# Nanobody substitutions against a DOPA 4,5-dioxygenase

The target is DOPA 4,5-dioxygenase from *Aliivibrio*.

Target sequence: MPQLDIHGYHIHVYFDESNIDYAIALTESVHKEYGYELGRINKKPVGPHPVWSRQVSFKQENYDEVLTYLTLHQNGLSILIHPLTDDEYLDHTQSAVWLGTPLKLDISIFTKK

Starting nanobody, numbered sequentially along its chain: QVQLVESGGGLVQPGGSLRLSCAASGFTFGGMSGYTMGWFRQAPGQGLEAVAAIFPFTDIPYYADSVKGRFTISRDNSKNTLYLQMNSLRAEDTAVYYCAAAENVGHVSPGDFAYWGQGTLVTVSS

Here is the predicted structure of the unmutated complex.
Amino acid sequence: MPQLDIHGYHIHVYFDESNIDYAIALTESVHKEYGYELGRINKKPVGPHPVWSRQVSFKQENYDEVLTYLTLHQNGLSILIHPLTDDEYLDHTQSAVWLGTPLKLDISIFTKK
Amino acid sequence: QVQLVESGGGLVQPGGSLRLSCAASGFTFGGMSGYTMGWFRQAPGQGLEAVAAIFPFTDIPYYADSVKGRFTISRDNSKNTLYLQMNSLRAEDTAVYYCAAAENVGHVSPGDFAYWGQGTLVTVSS
């Protein structure tokens, strides 16, 4: 079995109207402390993400710190953490870590030809 | 029976500073730390506008774009007091400032806050 190289990580913080301001504040805090890229605020489903979301990109070297920070501050939000490899399907399934309630992602976009 | 009382308003010149305080009492669970605490303001003839907030169990702040970098929200849970440090004040900051509280709210909107103080007037004028 070939090993997959990890090129970085994404978190996706999921939210709705009732908690959007906290989700924005959290993603900005993570980006300021640990991230290298802060995504746009998606107030609609995009890609595999079934509800509103925002992405932060960070390097593997910061994984322990990001995970610890999110564990202490997730406050009931659903949060996906996944590696960035050449296998997007595995990145969003077997290799994914969830904080809070996992959501059903639209993974069909990774299996279509 | 949450009660909120603001103080520290007054007249100040443009570029000046004020610190508002909100003395809180009557919280039922864990004191102030379990509530979203916020500052709202209302200028003459305008609706209520969110200024800043602190969410439950954390010190992660929310700020309106118009006050970022100039205002700092904080709380002292041992004194049940919420603060708003206002620096670099401008004429458009003139308003009645209200302290407000809500249970576990992640959206900073006047309609989501159940408890309100009576307000303190801040006038920024030369």
């Amino acid at each position: 079995m070939p090993q997959l190289d990890i090129h970085g990580y994404h978190i996706h913080v999921y939210f709705d109207e009732s908690n959007i301001d906290y989700a924005i504040a959290l993603t900005e805090s993570v980006h300021k402390e640990y991230g290298y890229e802060l995504g746009r605020i998606n107030k609609k489903p995009v890609g595999p993400h079934p509800v509103w979301s925002r992405q932060v990109s960070f390097k593997q070297e910061n994984y322990d710190e990001v995970l610890t920070y999110l564990t202490l501050h997730q406050n009931g939000l659903s949060i996906l953490i996944h590696p960035l490899t050449d296998d997007e399907y595995l990145d969003h399934t077997q290799s994914a870590v969830w904080l809070g309630t996992p959501l059903k992602l639209d993974i069909s976009i990774f299996t279509k030809k | 029976q949450v009660q909120l009382v603001e103080s520290g308003g007054g007249l100040v010149q443009p570029g000046g500073s004020l610190r508002l305080s909100c003395a809180a009492s009557g919280f039922t669970f864990g004191g102030m730390s379990g509530y979203t605490m916020g500052w709202f303001r209302q200028a003459p003839g305008q609706g209520l506008e969110a200024v800043a907030a602190i969410f439950p169990f954390t010190d992660i702040p929310y700020y309106a774009d118009s006050v970022k970098g100039r205002f700092t929200i904080s709380r002292d849970n041992s004194k049940n007091t919420l603060y708003l440090q206002m620096n670099s004040l401008r004429a458009e900051d003139t308003a009645v400032y209200y302290c407000a509280a809500a249970e576990n709210v992640g959206h900073v909107s006047p309609g989501d806050f159940a408890y309100w103080g009576q307000g303190t007037l801040v006038t920024v004028s030369s």

All structures and changes in binding described here are computational predictions, and none has been checked by experiment.

## CDR3 and the target around Tyr22

Problem: In the starting design, our first template, the binder's Gly106 makes backbone hydrogen bonds to the backbone of target Asp21 and Tyr22. What does Gly106→Pro do?

Solution: The mutant underperforms in silico, and the template stays. No reliable binding pose emerges. Proline lacks an amide hydrogen and restricts the backbone, either of which could upset this pairing.

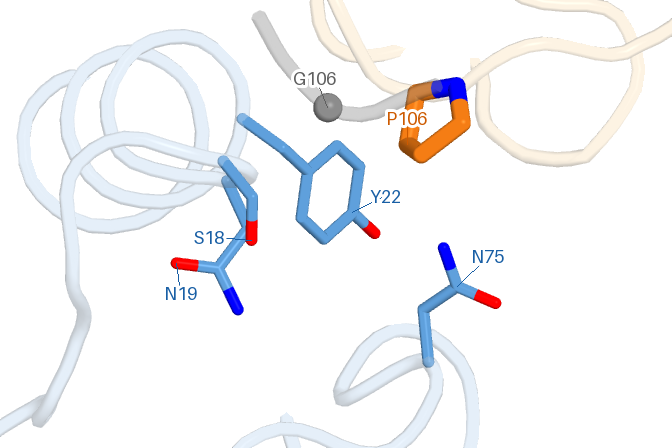
Gly106→Pro, with the old side chain gray, the new one orange, and target Ser18, Asn19, Tyr22 and Asn75 blue. Only one of the repeated predictions is pictured each time, with dashes for its possible hydrogen bonds; the discussion ignores those that don't recur across predictions.

Problem: Glycine meets target Asp21 and Tyr22 through backbone alone. How does Gly106→Lys fare?

Solution: It is computed to be highly favorable and becomes the template. Lys106 keeps the backbone bonds and lies against target Asn19, Tyr22 and Asn75. Binder Asn104 also gains a hydrogen bond to target Asn75, and binder His107 reaches target Glu17. Lysine's long hydrocarbon stem probably covers surface that glycine leaves bare.

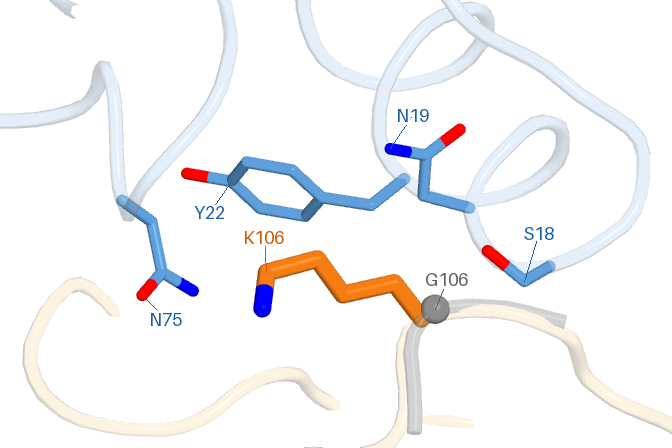
Gly106→Lys beside target Ser18, Asn19, Tyr22 and Asn75.

Problem: Binder Asn104 now hydrogen-bonds to target Asn75. What follows from Asn104→Gln, which lengthens the side chain by a methylene?

Solution: The substitution is computed to be unfavorable, so Asn104 stays. Gln104 finds no lasting partner on the target, suggesting that the bond depends on the amide's exact reach.

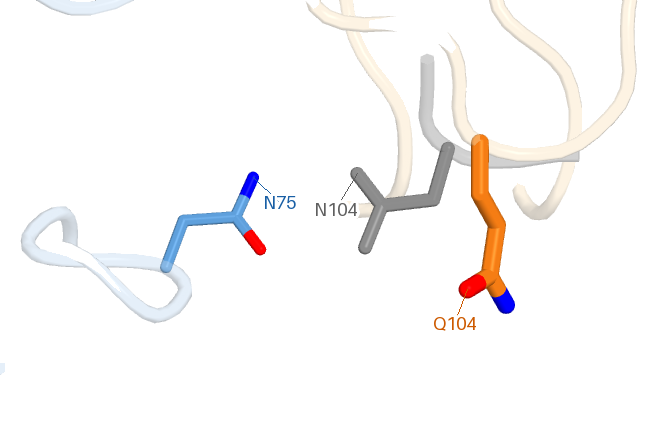
Asn104→Gln with target Asn75.

Problem: Binder His107 rests against Glu17 and Ser18 in a target loop. What about His107→Arg?

Solution: This mutant outperforms the template in silico and replaces it. Arg107 only grazes target Glu17, Ser18 and Asp21, so direct contacts do not explain the gain. Attraction between its positive charge and this acidic patch is one possibility.

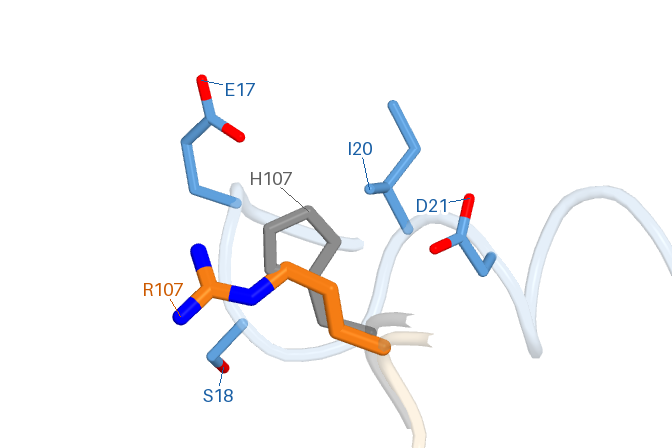
His107→Arg near target Glu17, Ser18, Ile20 and Asp21.

Problem: Binder Lys106 lies along target Asn19, Tyr22 and Asn75, its backbone bonded to Asp21 and Tyr22. What happens with the uncharged Lys106→Leu?

Solution: The change is computed to be about neutral, and lysine stays. Leu106 retains packing with target Asn19 and Tyr22 and the backbone bond to Tyr22. Binder Asn104 loses its bond to target Asn75, while the backbone of binder Pro56 gains one and binder Ile60 meets target Tyr69. Aliphatic packing may therefore matter more here than charge.

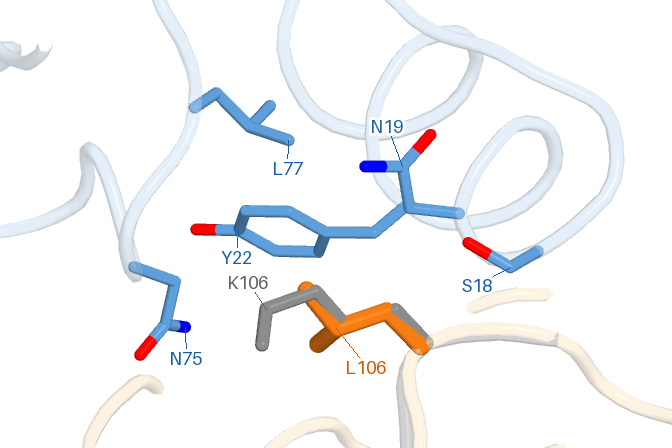
Lys106→Leu among target Asn19, Tyr22, Asn75 and Leu77.

## Around target Ser18 and Asp21

Problem: Binder Asp112, later in CDR3, has no persistent contact with the target. Does Asp112→Tyr matter?

Solution: It is computed to be favorable and is carried forward. Tyr112 settles against target Ser18. Binder Arg107 now packs there too, hydrogen-bonds to the backbone of target Glu17 and forms a salt bridge with target Asp21. Both the added ring and the removal of a negative charge near an acidic surface may help.

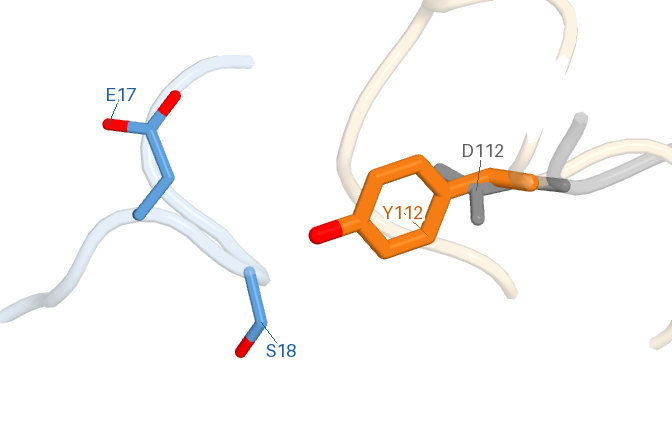
Asp112→Tyr beside target Glu17 and Ser18.

Problem: In the binder's CDR2, Tyr62 leans on target Asp21. What comes of removing its hydroxyl with Tyr62→Phe?

Solution: Predicted binding hardly changes, and the template keeps tyrosine. Phe62 makes the same contact, so the ring seems sufficient.

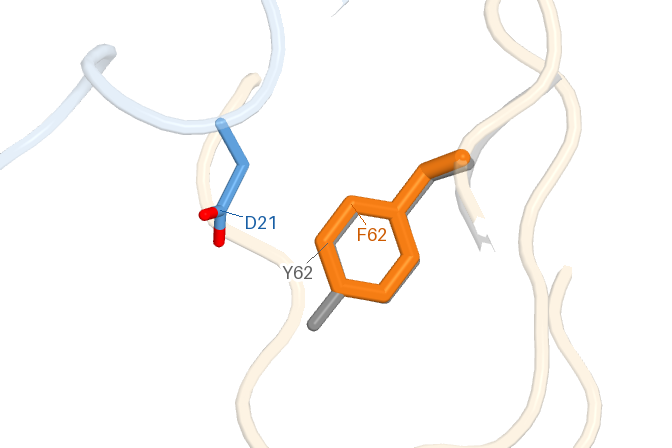
Tyr62→Phe with target Asp21.

## Between target Tyr22, His73 and Asn75

Problem: Besides its packing and backbone pairing, binder Lys106 now hydrogen-bonds to the backbone of target Asn75. How does Lys106→Ile, an isomer of leucine, compare?

Solution: It underperforms badly in silico, with no dependable pose, and is dropped. Isoleucine branches at the β-carbon, next to the backbone, and may crowd the pairing with target Asp21 and Tyr22. Leucine, tolerated in an earlier template, branches farther out.

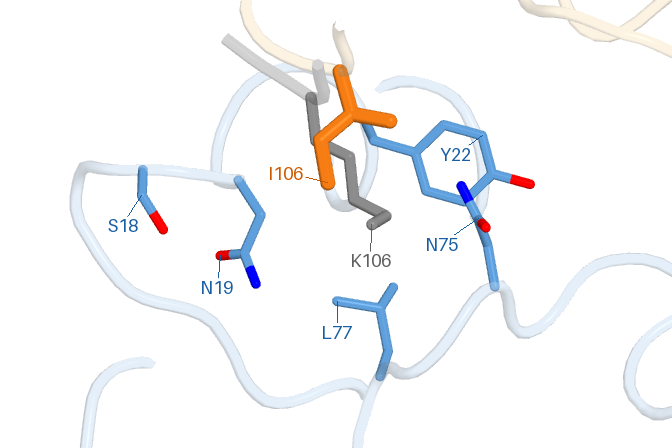
Lys106→Ile near target Asn19, Tyr22, Asn75 and Leu77.

Problem: Binder Thr58 in CDR2 sits against His73 on a target helix. What is the effect of Thr58→Ser?

Solution: The mutant is computed to be unfavorable, so threonine remains. Ser58 still touches target His73, leaving the cause unclear, though the missing methyl may make the fit less snug.

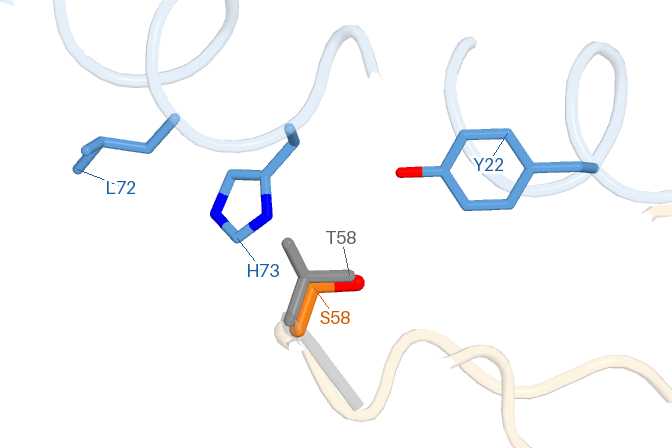
Thr58→Ser with target Tyr22, Leu72 and His73.

Problem: Return to binder Lys106, stretched over target Asn19, Tyr22 and Asn75. What should we expect from Lys106→Thr?

Solution: It underperforms the template by a wide margin in silico and is set aside. The binder cannot be placed with confidence. Threonine shares isoleucine's β-branch and offers less hydrocarbon, and both features plausibly count against it.

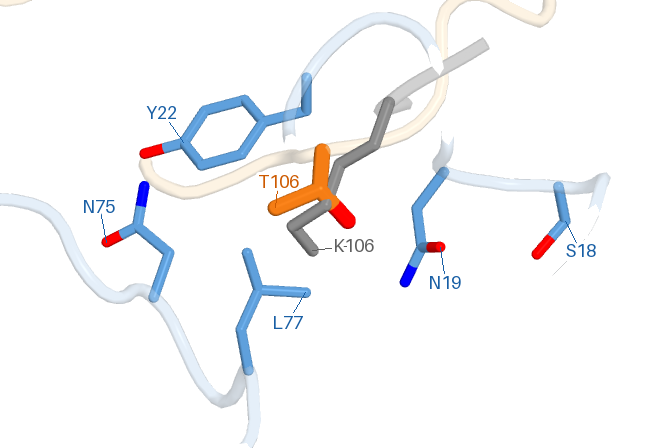
Lys106→Thr beside target Asn19, Tyr22 and Asn75.

Problem: Serine is small and unbranched. How does Lys106→Ser do at lysine's site on target Asn19, Tyr22 and Asn75?

Solution: It is computed to be strongly unfavorable, and lysine stays. Ser106 preserves the backbone bonds but packs only against target Asn19. Binder Asn104 and Ile60 lose target Asn75 and Leu26, respectively. A new salt bridge from binder Lys68 to target Glu28 and contact between binder Arg107 and target Ile20 do not compensate. Serine is probably too short to cover the site.

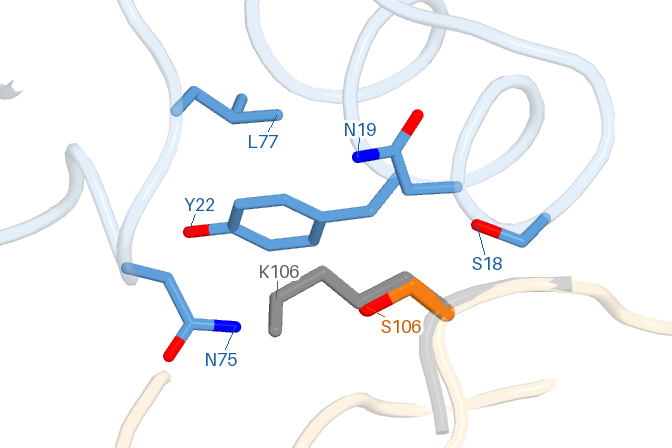
Lys106→Ser among target Asn19, Tyr22 and Asn75.

Problem: Suppose a ring replaces the chain touching target Asn19, Tyr22 and Asn75. Where does Lys106→His stand?

Solution: This mutant greatly underperforms in silico and is not kept. His106 touches the same residues and hydrogen-bonds to target Asn75, but its backbone bonds only to target Tyr22. Leucine also loses the backbone bond to target Asp21, without penalty, so the contacts do not explain the drop. A rigid, polar ring may fit less well than an aliphatic chain.

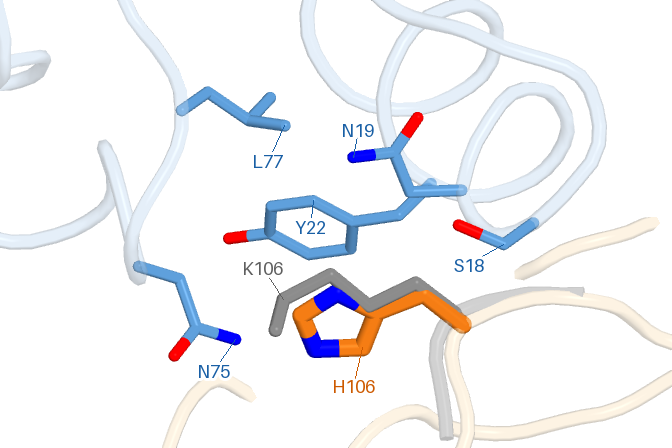
Lys106→His with target Asn19, Tyr22 and Asn75.

Problem: Lys106→Asn puts an amide where lysine meets target Asn19, Tyr22 and Asn75. What results?

Solution: The substitution is computed to be very unfavorable, leaving the template unchanged. No trustworthy pose is found. Asparagine is roughly leucine's shape but polar, which suggests that the site prefers hydrocarbon close to the backbone.

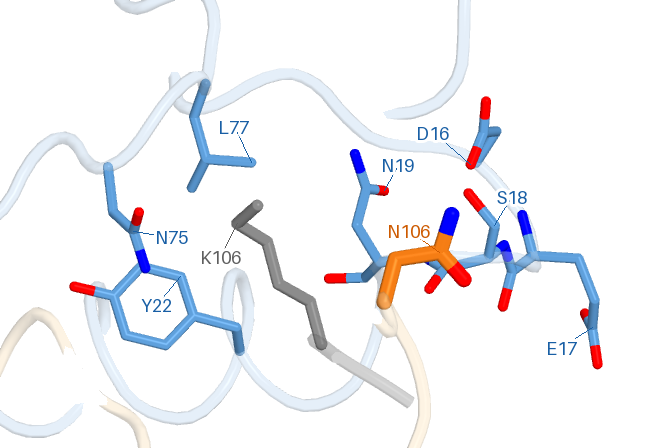
Lys106→Asn laid onto the earlier design's pose, near target Asn19, Tyr22 and Asn75.

## CDR2 and the flank of CDR3

Problem: Binder Phe55 in CDR2 rests on target Asp21 and Tyr22. What does Phe55→Lys do beside this acidic and aromatic pair?

Solution: It underperforms severely in silico, so Phe55 stays. The modelled complex has no reliable arrangement. Any attraction to target Asp21 apparently cannot replace the ring's broad, nonpolar surface.

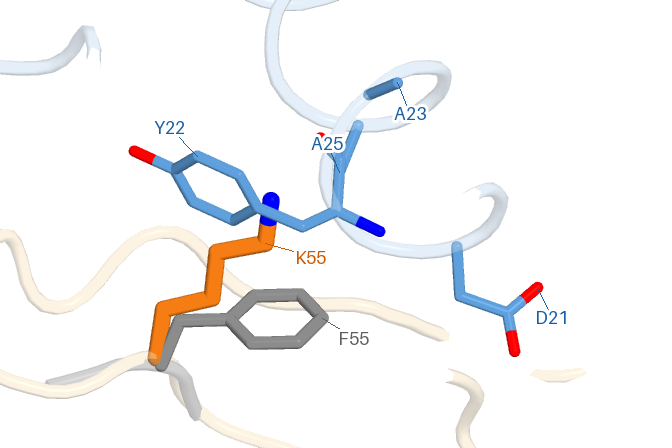
Phe55→Lys laid onto the earlier design's pose, with target Asp21, Tyr22, Ala23 and Ala25.

Problem: Binder Tyr112 lies against target Ser18. How does the larger aromatic of Tyr112→Trp fare?

Solution: It is computed to be highly unfavorable, and tyrosine is retained. Trp112 merely brushes target Ser18, and the pose shifts. Binder Phe55 gains target Ala25, and binder Phe57 gains target Tyr22 and Ala25. Binder Ile60 loses those same residues, and binder Thr58 leaves target His73. The bulkier ring may be unable to fit without displacing CDR2.

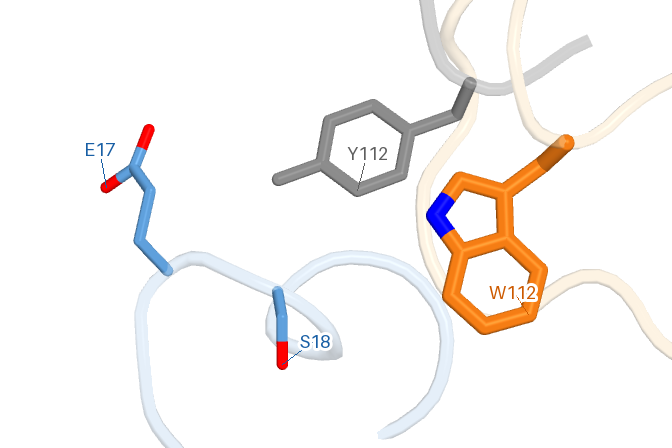
Tyr112→Trp near target Glu17 and Ser18.

Problem: Binder Pro61 in CDR2 makes only glancing contact with target Ala25. What does Pro61→Thr change?

Solution: The mutant performs about like the template in silico, and proline stays. Thr61 touches target Ala25 just as lightly, suggesting a peripheral position.

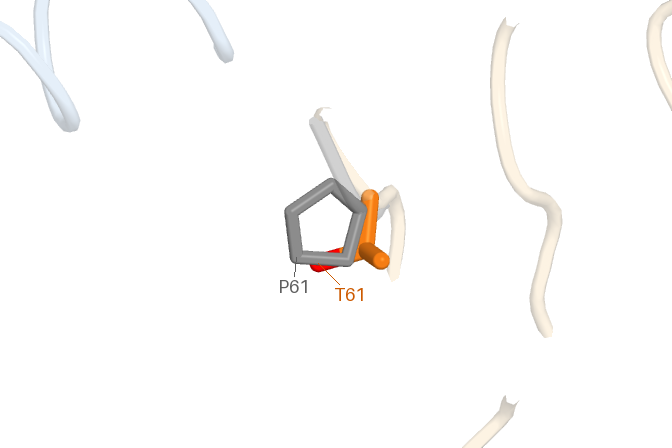
Pro61→Thr, with no target residue close enough to be drawn.

## The whole interface

The best design carries Gly106→Lys + His107→Arg + Asp112→Tyr. It far outperforms the start in silico, and its interface is predicted with confidence.

Final sequence: QVQLVESGGGLVQPGGSLRLSCAASGFTFGGMSGYTMGWFRQAPGQGLEAVAAIFPFTDIPYYADSVKGRFTISRDNSKNTLYLQMNSLRAEDTAVYYCAAAENVKRVSPGYFAYWGQGTLVTVSS

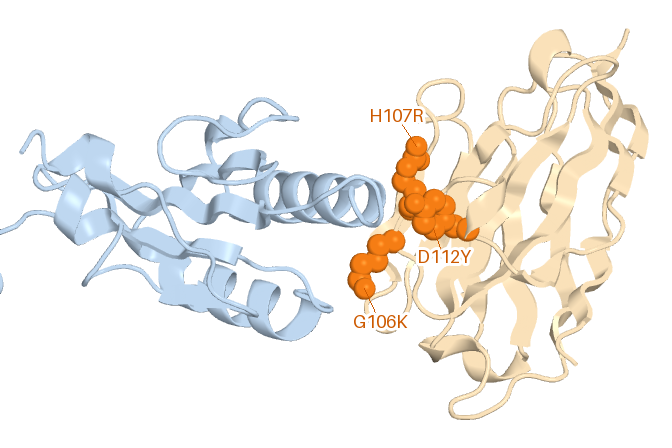
The final complex, with the target pale blue, the binder pale orange and the side chains that differ from the start as orange spheres.

The predictions favor a CDR3 whose backbone pairs with target Asp21 and Tyr22 at binder position 106. That position wants an aliphatic side chain without a β-branch, lysine or leucine, covering target Asn19 and Tyr22. Around it, they favor binder Asn104 for its reach to target Asn75, Arg107 for salt bridges with target Glu17 and Asp21, and Tyr112 against target Ser18. Binder Val108, never varied, adds packing and a backbone hydrogen bond to target Asp21.

In the binder's CDR2, they favor Phe55 over target Asp21 and Tyr22, Thr58 against target His73, and either tyrosine or phenylalanine at 62. Binder Ile60, also unvaried, spans target Tyr22, Ala25, Leu26 and His73.

The predictions argue against proline, glycine, β-branched residues, short polar residues and histidine at binder position 106. They also disfavor lengthening Asn104, trimming Thr58, exchanging Phe55 for lysine and enlarging Tyr112 to tryptophan.